# Substitutions in a nanobody against a Bacteroidales GTP cyclohydrolase

The nanobody covered a patch of a Bacteroidales GTP cyclohydrolase formed by an N-terminal strand, the loop and helix following it, a second loop and a neighboring strand. This surface mixed exposed backbone with hydrophobic and charged side chains.

Target sequence: MIIAVLTYKIELSEVEKHLEKHRMYLDKYYSSGKFIASGAQNPRIGGIILMNTTKDDAQILIKEDPFFRNNIAEYELIEFSPTKYQVGFEQFIKR

Starting binder: DVQLQASGGGSVQAGGSLRLSCVASQNISKIIRTGWYRQVPGSQRERVALIYQGNIVYAGSVEGRFTISRDNAKNSIYLQMNNLKPEDSAVYYCRAFYKGDYWGQGTQVTVSS

This is the structural model for those sequences.
Amino acid sequence: MIIAVLTYKIELSEVEKHLEKHRMYLDKYYSSGKFIASGAQNPRIGGIILMNTTKDDAQILIKEDPFFRNNIAEYELIEFSPTKYQVGFEQFIKR
Amino acid sequence: DVQLQASGGGSVQAGGSLRLSCVASQNISKIIRTGWYRQVPGSQRERVALIYQGNIVYAGSVEGRFTISRDNAKNSIYLQMNNLKPEDSAVYYCRAFYKGDYWGQGTQVTVSS
Repeated sequence: MIIAVLTYKIELSEVEKHLEKHRMYLDKYYSSGKFIASGAQNPRIGGIILMNTTKDDAQILIKEDPFFRNNIAEYELIEFSPTKYQVGFEQFIKR
Repeated sequence: DVQLQASGGGSVQAGGSLRLSCVASQNISKIIRTGWYRQVPGSQRERVALIYQGNIVYAGSVEGRFTISRDNAKNSIYLQMNNLKPEDSAVYYCRAFYKGDYWGQGTQVTVSS
């Protein structure tokens, strides 16, 4: 499972001009089941995408993000294996 | 181009304090993203502290001990490091993003037990 940590490179007012296209990209991968959740960091220095995929696939997927293509954010990928979780979370765990 | 000159590193006993300084060659008031990073040999640089449009974040390992600040009148970015631990030993780099990505030359911090 992957946590993608995005940190913005440009001011928030400019980031907001690209949000609609970024959200369309997110929706594509919610529909495929590769993305589980996403949201802004608090404080809002960037965003997070929780992915149900491999690190190699995630490296490909982030290159399709309008935020990557337009040099809006830098990305860090953290891979982890869920070993303890609440009932119902099993549906998001990929082997 | 922005040139960044880092200073203030040195050797200190565990529990001690150091203040790092980073002087920019240009007016830093327009820089929206600046921070401090550190690197030990054989590892990737890790973000220690960040200022982004007035928002400040710290790495969990330094929160409550380190304080980042900037002084636009002096074109300077600071890292106050308190209660230093041996695991804080690293080369510390300042970074600024201003029409490009700029790094200071680094300053060595060594904390002995």

All structures and binding changes described here were computed, not measured. Numbering runs sequentially along each chain rather than following an antibody scheme.

Initially, the binder's CDR2 loop lay across target Tyr8, Ile10, Glu11, Leu12, Pro43 and Ile45, while CDR1 and CDR3 met the target's Thr7–Glu11 stretch and Glu74. Each variant introduced substitutions into the best binder so far, called the baseline.

## Tyr52Phe/Ile56Met

Making Tyr52Phe/Ile56Met lowered predicted binding. Binder Tyr52 had nestled among target Tyr8, Ile10, Leu12 and Ile45, hydrogen-bonding to the backbone of Ile10 and Leu12; binder Ile56 only grazed target Pro43. Phenylalanine keeps the ring but lacks the hydroxyl, so lost hydrogen bonding was a plausible cause, although the variant could not be placed reliably. The starting design remained the baseline.

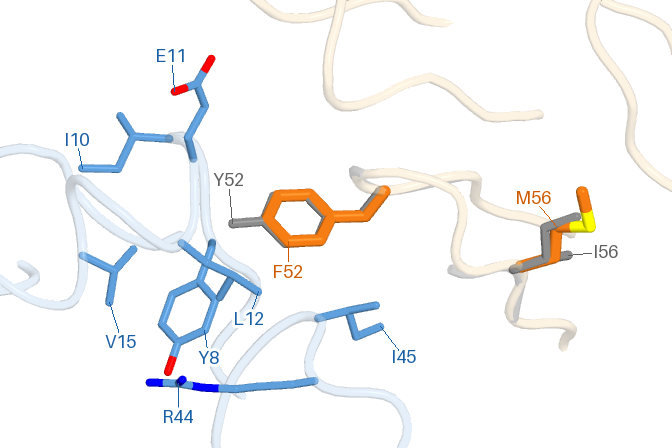
Tyr52Phe/Ile56Met near target Tyr8, Ile10, Leu12 and Ile45, with old side chains gray, new ones orange and target residues blue. These views use one predicted model apiece and draw its polar contacts as dashes; the text counts only contacts that most of the models share.

## Arg33Gln/Phe97Tyr

With Arg33Gln/Phe97Tyr in place, the binder was predicted to outbind the baseline. Binder Gln33 kept arginine's hydrogen bond to the target Tyr8 backbone but gave up its packing against target Thr7 and Glu74 and its Glu74 salt bridge. Binder Tyr97, like phenylalanine, rested against target Lys9, while binder Leu50 eased away from target Ile45. These contacts did not explain the gain. Both substitutions were carried forward.

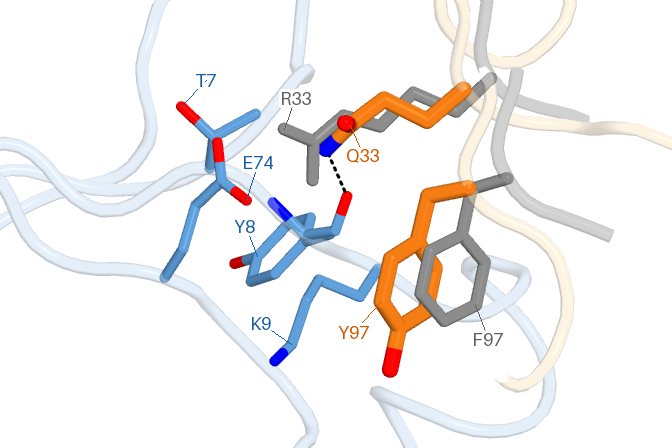
Arg33Gln/Phe97Tyr beside target Thr7, Tyr8, Lys9 and Glu74.

## Tyr52Lys/Ile56Gly/Arg95Lys

Tyr52Lys/Ile56Gly/Arg95Lys, placed in the baseline, shifted predicted binding sharply downward and was dropped. Binder Arg95 had formed a salt bridge with target Glu74, whereas binder Ile56 had no lasting contact. No dependable pose emerged. Lysine preserves the charge at position 95 but offers no ring at 52, making lost hydrophobic packing a reasonable suspect.

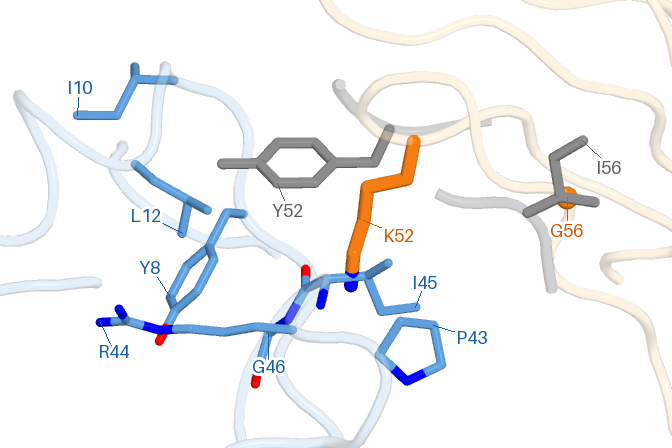
Tyr52Lys/Ile56Gly, overlaid on the baseline pose, near target Tyr8, Ile10, Leu12 and Ile45.

## Tyr52Arg/Tyr97Ser

The Tyr52Arg/Tyr97Ser variant was expected to bind far less tightly than the baseline, which stood. It removed one ring from the target's hydrophobic cluster and another from target Lys9. Its placement was uncertain, but charged arginine and small serine were probably poor replacements for those broad surfaces.

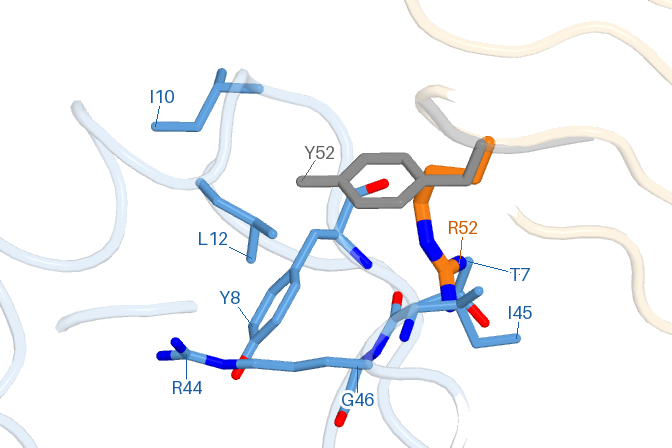
Tyr52Arg, overlaid on the baseline pose, near target Tyr8, Ile10, Leu12 and Ile45.

## Ile32Leu/Tyr52Trp/Val57Pro

When Ile32Leu/Tyr52Trp/Val57Pro was modeled, the complex was greatly destabilized, and the baseline was kept. Binder Ile32 had touched target Glu11, and binder Val57 had leaned on target Pro43 and Ile45. Tryptophan may have been too bulky for tyrosine's site, or proline may have distorted the backbone; no trustworthy structure distinguished these possibilities.

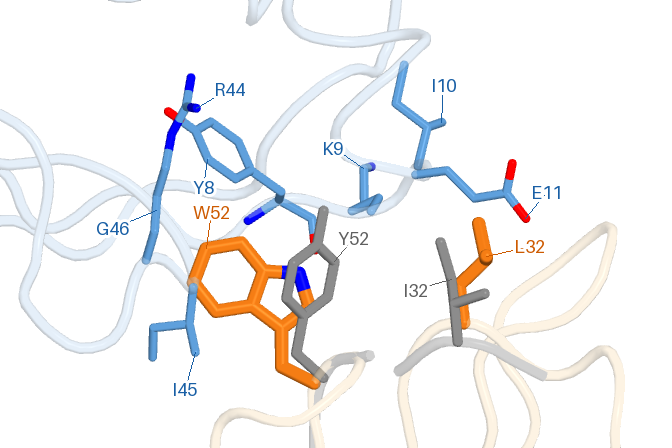
Ile32Leu/Tyr52Trp, overlaid on the baseline pose, near target Tyr8, Ile10, Glu11 and Ile45.

## Ile32Val/Gln33Arg/Ile56Leu

The predicted outcome of Ile32Val/Gln33Arg/Ile56Leu was a loss of binding, so it was set aside. Binder Val32 still touched target Glu11, position 56 remained uninvolved, and binder Arg33 recovered its packing and its salt bridge to target Glu74. An extra salt bridge need not help: burying charge costs hydration, perhaps with little return here because binder Arg95 already paired with that glutamate.

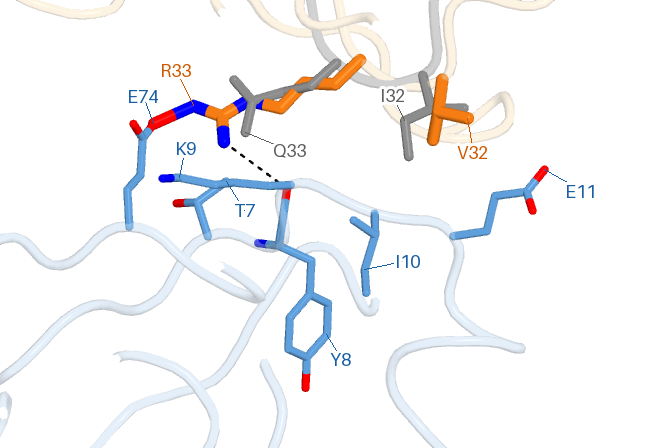
Ile32Val/Gln33Arg beside target Thr7, Tyr8, Glu11 and Glu74.

## Ile32Thr/Gln53Leu

Introducing Ile32Thr/Gln53Leu reduced computed binding, leaving the baseline unchanged. Binder Thr32 added a hydrogen bond to the target Lys9 backbone and packing against target Ile10. Binder Leu53 traded glutamine's hydrogen bond to the target Leu12 backbone for packing.

Elsewhere, binder Tyr37, Leu50 and Tyr52 gained contacts with target Glu74, Thr7 and Lys9, respectively. However, binder Tyr52 also lost its bond to target Leu12, and binder Val57 left target Pro43. Losing both bonds to that leucine may have outweighed the additions.

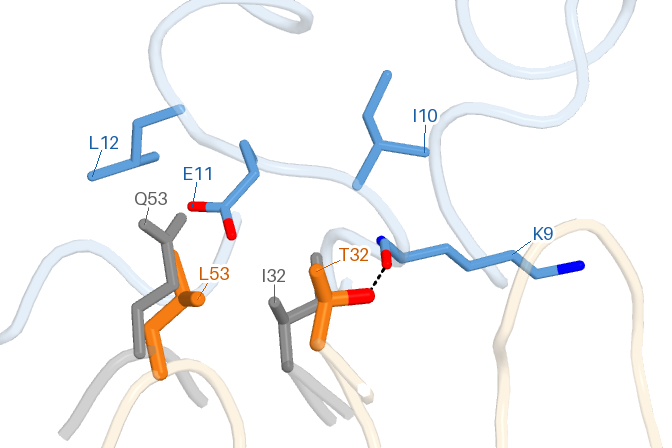
Ile32Thr/Gln53Leu beside target Lys9, Ile10, Glu11 and Leu12.

## Ile32Gln/Leu50Ile/Tyr97Phe

Carrying Ile32Gln/Leu50Ile/Tyr97Phe, the binder fell far below the baseline in predicted affinity and was discarded. Binder Ile32 and Tyr97 had contacted target Glu11 and Lys9, respectively, while binder Leu50 merely brushed target Thr7 and Ile45. Without a credible pose, the effects of added polarity, altered branching and a missing hydroxyl could not be separated.

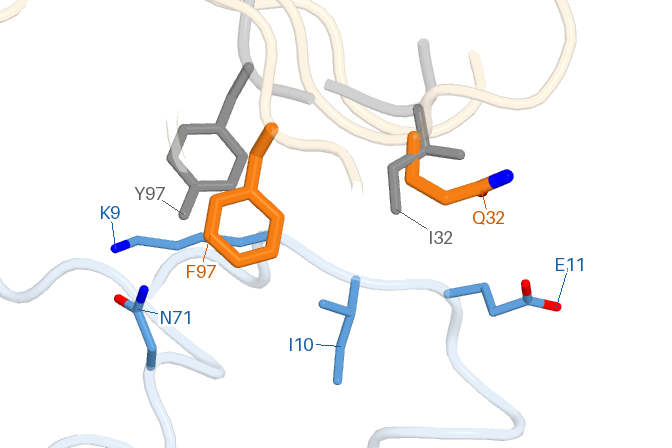
Ile32Gln/Tyr97Phe near target Lys9, Ile10, Glu11 and Asn71.

## Leu50Val/Ile56Trp/Tyr97Phe

Adding Leu50Val/Ile56Trp/Tyr97Phe to the baseline shifted modeled binding very unfavorably, and none was kept. Of the binder residues replaced, only Tyr97 had made firm contact, with target Lys9. The new arrangement was unresolved, but this variant shared two suspects with the previous one: a beta-branched residue at 50 and no hydroxyl at 97.

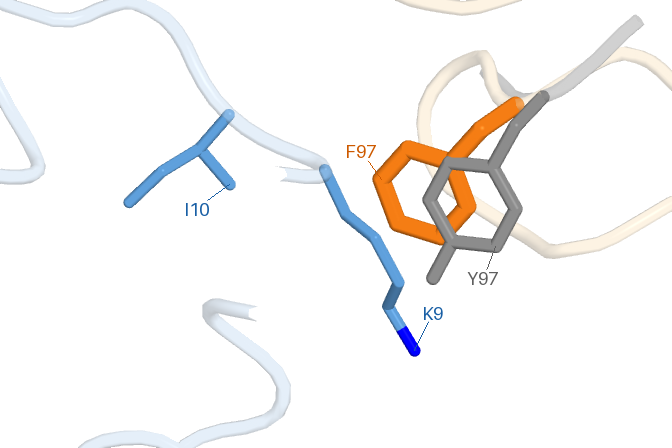
Tyr97Phe beside target Lys9 and Ile10.

## Tyr52Arg/Gln53Lys/Val57Met

The Tyr52Arg/Gln53Lys/Val57Met variant was predicted to bind much more weakly than the baseline and went no further. It replaced both binder residues that hydrogen-bonded to target Leu12 and lengthened the side chain facing target Pro43 and Ile45. Its contacts were uncertain, but two positive charges probably suited this largely hydrophobic stretch poorly.

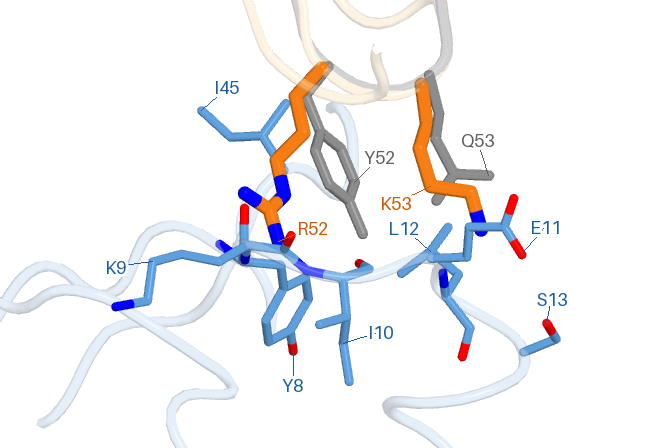
Tyr52Arg/Gln53Lys, overlaid on the baseline pose, near target Ile10, Glu11, Leu12 and Ile45.

## Leu50Tyr/Asn55Gly

Modeling Leu50Tyr/Asn55Gly gave a much less stable complex with no clear pose, so the baseline stayed. Tyrosine may have crowded the space beside target Thr7 and Ile45, which leucine had only skimmed. Glycine removed the binder side chain resting on target Pro43 and may have loosened the loop.

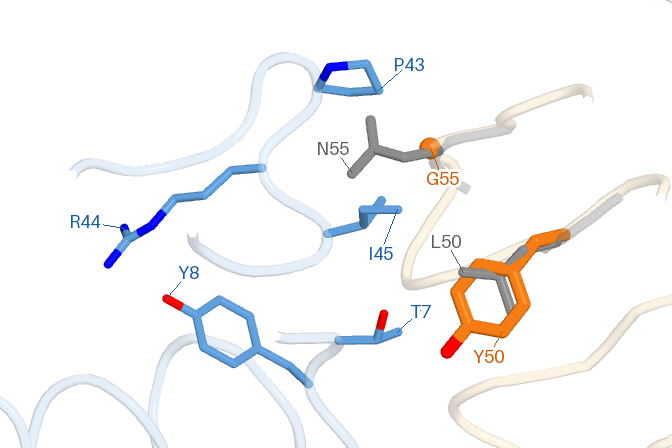
Leu50Tyr/Asn55Gly near target Thr7, Pro43, Arg44 and Ile45.

## Leu50Phe/Asn55Asp/Arg95Phe

For Leu50Phe/Asn55Asp/Arg95Phe, the computed result was a large loss of binding, and the variant was rejected. It could not be positioned reliably, but phenylalanine cannot reproduce binder Arg95's salt bridge with target Glu74. A bulky ring at 50 or a new charge beside target Pro43 could also have contributed.

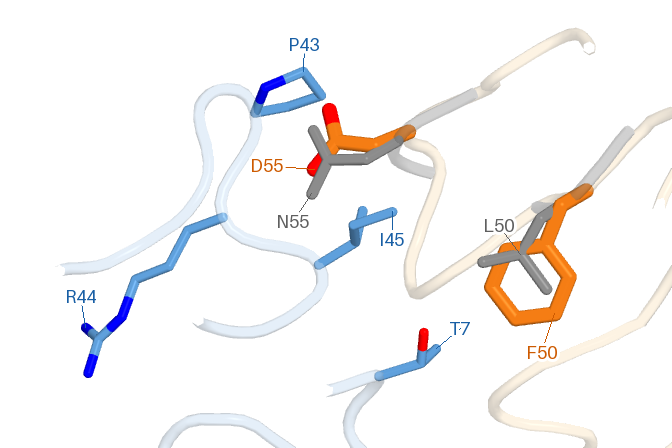
Leu50Phe/Asn55Asp near target Thr7, Pro43, Arg44 and Ile45.

## Ile32Trp/Asn55Met/Tyr97Gln

Making Ile32Trp/Asn55Met/Tyr97Gln left predicted binding about where it was, and the baseline was retained. Binder Trp32 reached target Ile10 as well as Glu11, binder Met55 touched target Arg44 as well as Pro43, and binder Gln97 still lay against target Lys9. These positions seemed tolerant, although gains and losses might have canceled.

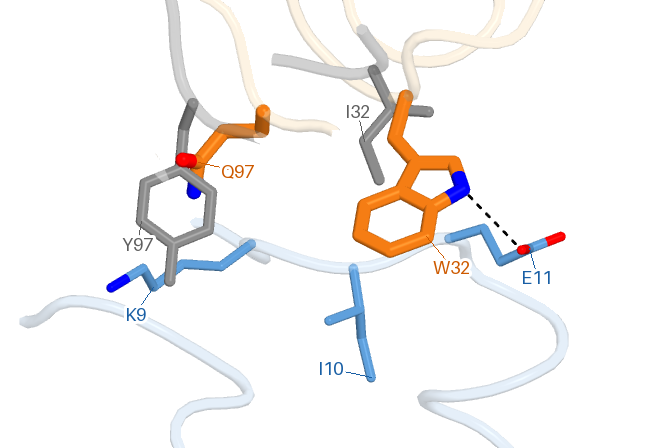
Ile32Trp/Tyr97Gln beside target Lys9, Ile10 and Glu11.

## Asn55Pro/Ile56Val

With Asn55Pro/Ile56Val, the binder roughly matched the baseline's predicted affinity, and neither substitution was adopted. Binder Pro55 preserved asparagine's packing against target Pro43, and binder Val56, like isoleucine, made no persistent contact. The unchanged contacts fitted the neutral result.

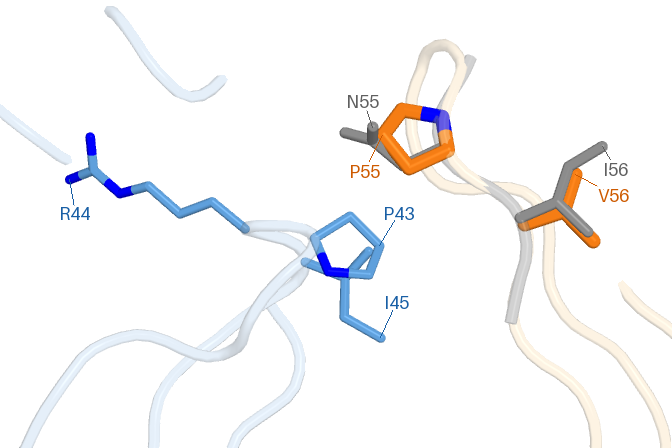
Asn55Pro/Ile56Val near target Pro43, Arg44 and Ile45.

## Ile31Phe/Gln53Glu/Tyr98Arg

Ile31Phe/Gln53Glu/Tyr98Arg, placed in the baseline, shifted predicted binding sharply upward. Binder Tyr98 had lacked a regular partner, whereas Arg98 formed a salt bridge with target Glu11. Binder Glu53 kept glutamine's packing against target Glu11 and its bond to the target Leu12 backbone, and position 31 stayed off the interface. Pairing a glutamate that had no salt bridge to the binder was the likeliest explanation, though no variant isolated it. All three substitutions were carried forward.

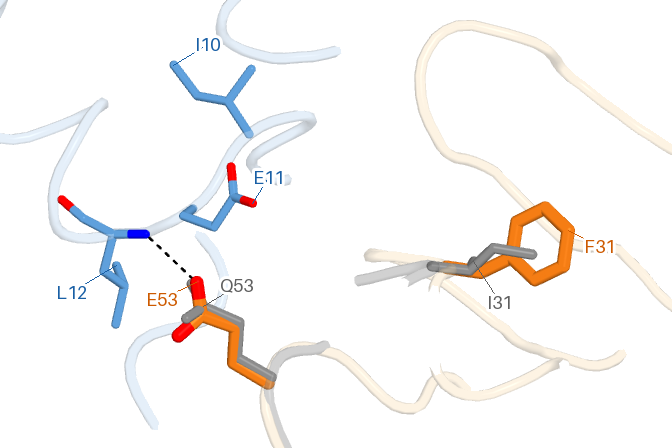
Ile31Phe/Gln53Glu with target Ile10, Glu11 and Leu12.

## Ile28Val/Ile32Val/Gly54Lys

The Ile28Val/Ile32Val/Gly54Lys variant was expected to bind more tightly than the baseline and replaced it. Binder position 32 moved its packing from target Ile10 and Glu11 to Lys9 and Ile10, while positions 28 and 54 made no consistent contact before or after. Binder Asn55 gained a hydrogen bond to the target Arg44 backbone, and binder Glu53 stopped pressing against target Glu11. The new bond and reduced repulsion between glutamates may have helped, but no single substitution could be credited.

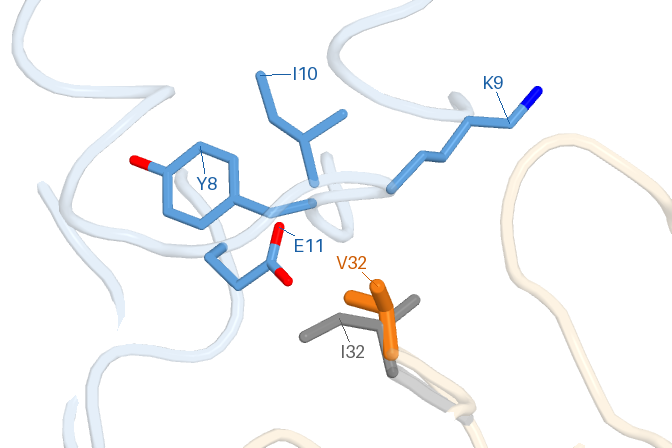
Ile32Val beside target Tyr8, Lys9, Ile10 and Glu11.

## The resulting design

The best design carried Ile28Val/Ile31Phe/Ile32Val/Arg33Gln/Gln53Glu/Gly54Lys/Phe97Tyr/Tyr98Arg. It was predicted to bind far better than the starting nanobody, with a confidently modeled interface.

Final binder: DVQLQASGGGSVQAGGSLRLSCVASQNVSKFVQTGWYRQVPGSQRERVALIYEKNIVYAGSVEGRFTISRDNAKNSIYLQMNNLKPEDSAVYYCRAYRKGDYWGQGTQVTVSS

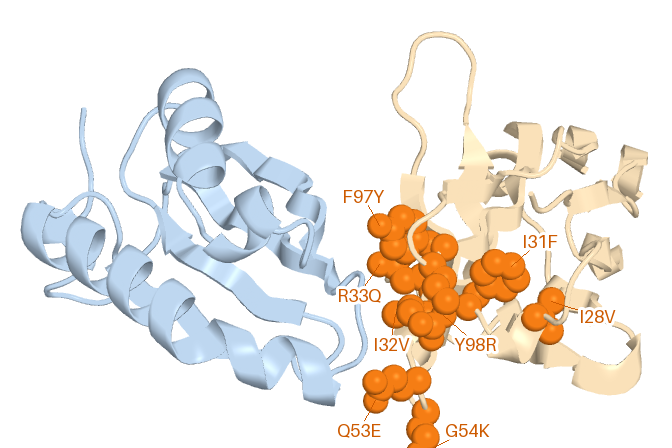
The whole final complex, with the target pale blue, the binder pale orange and side chains that differ from the start as orange spheres.

## What this target wants from a binder

The predictions favored tyrosine at binder position 52, packed among target Tyr8, Leu12 and Ile45 and hydrogen-bonded to the target backbone. Around it, they favored polar backbone partners at binder positions 33 (glutamine) and 53 (glutamate or glutamine), and arginines at 95 and 98 to pair with target Glu74 and Glu11.

Binder Tyr97 covered target Lys9 and bonded to target Asn71, while compact binder Val57 fitted against target Pro43 and Ile45. Binder Arg47, never varied, bonded to target Thr7. Binder positions 32 and 55 appeared more permissive, ending as valine and asparagine.

The predictions disfavored every variant that replaced binder Tyr52, Leu50, Val57 or Arg95, restored Arg33 or Phe97, or put leucine or lysine at 53. Because substitutions always came in groups, these preferences remained inferences, with the case for keeping Tyr52 the best supported.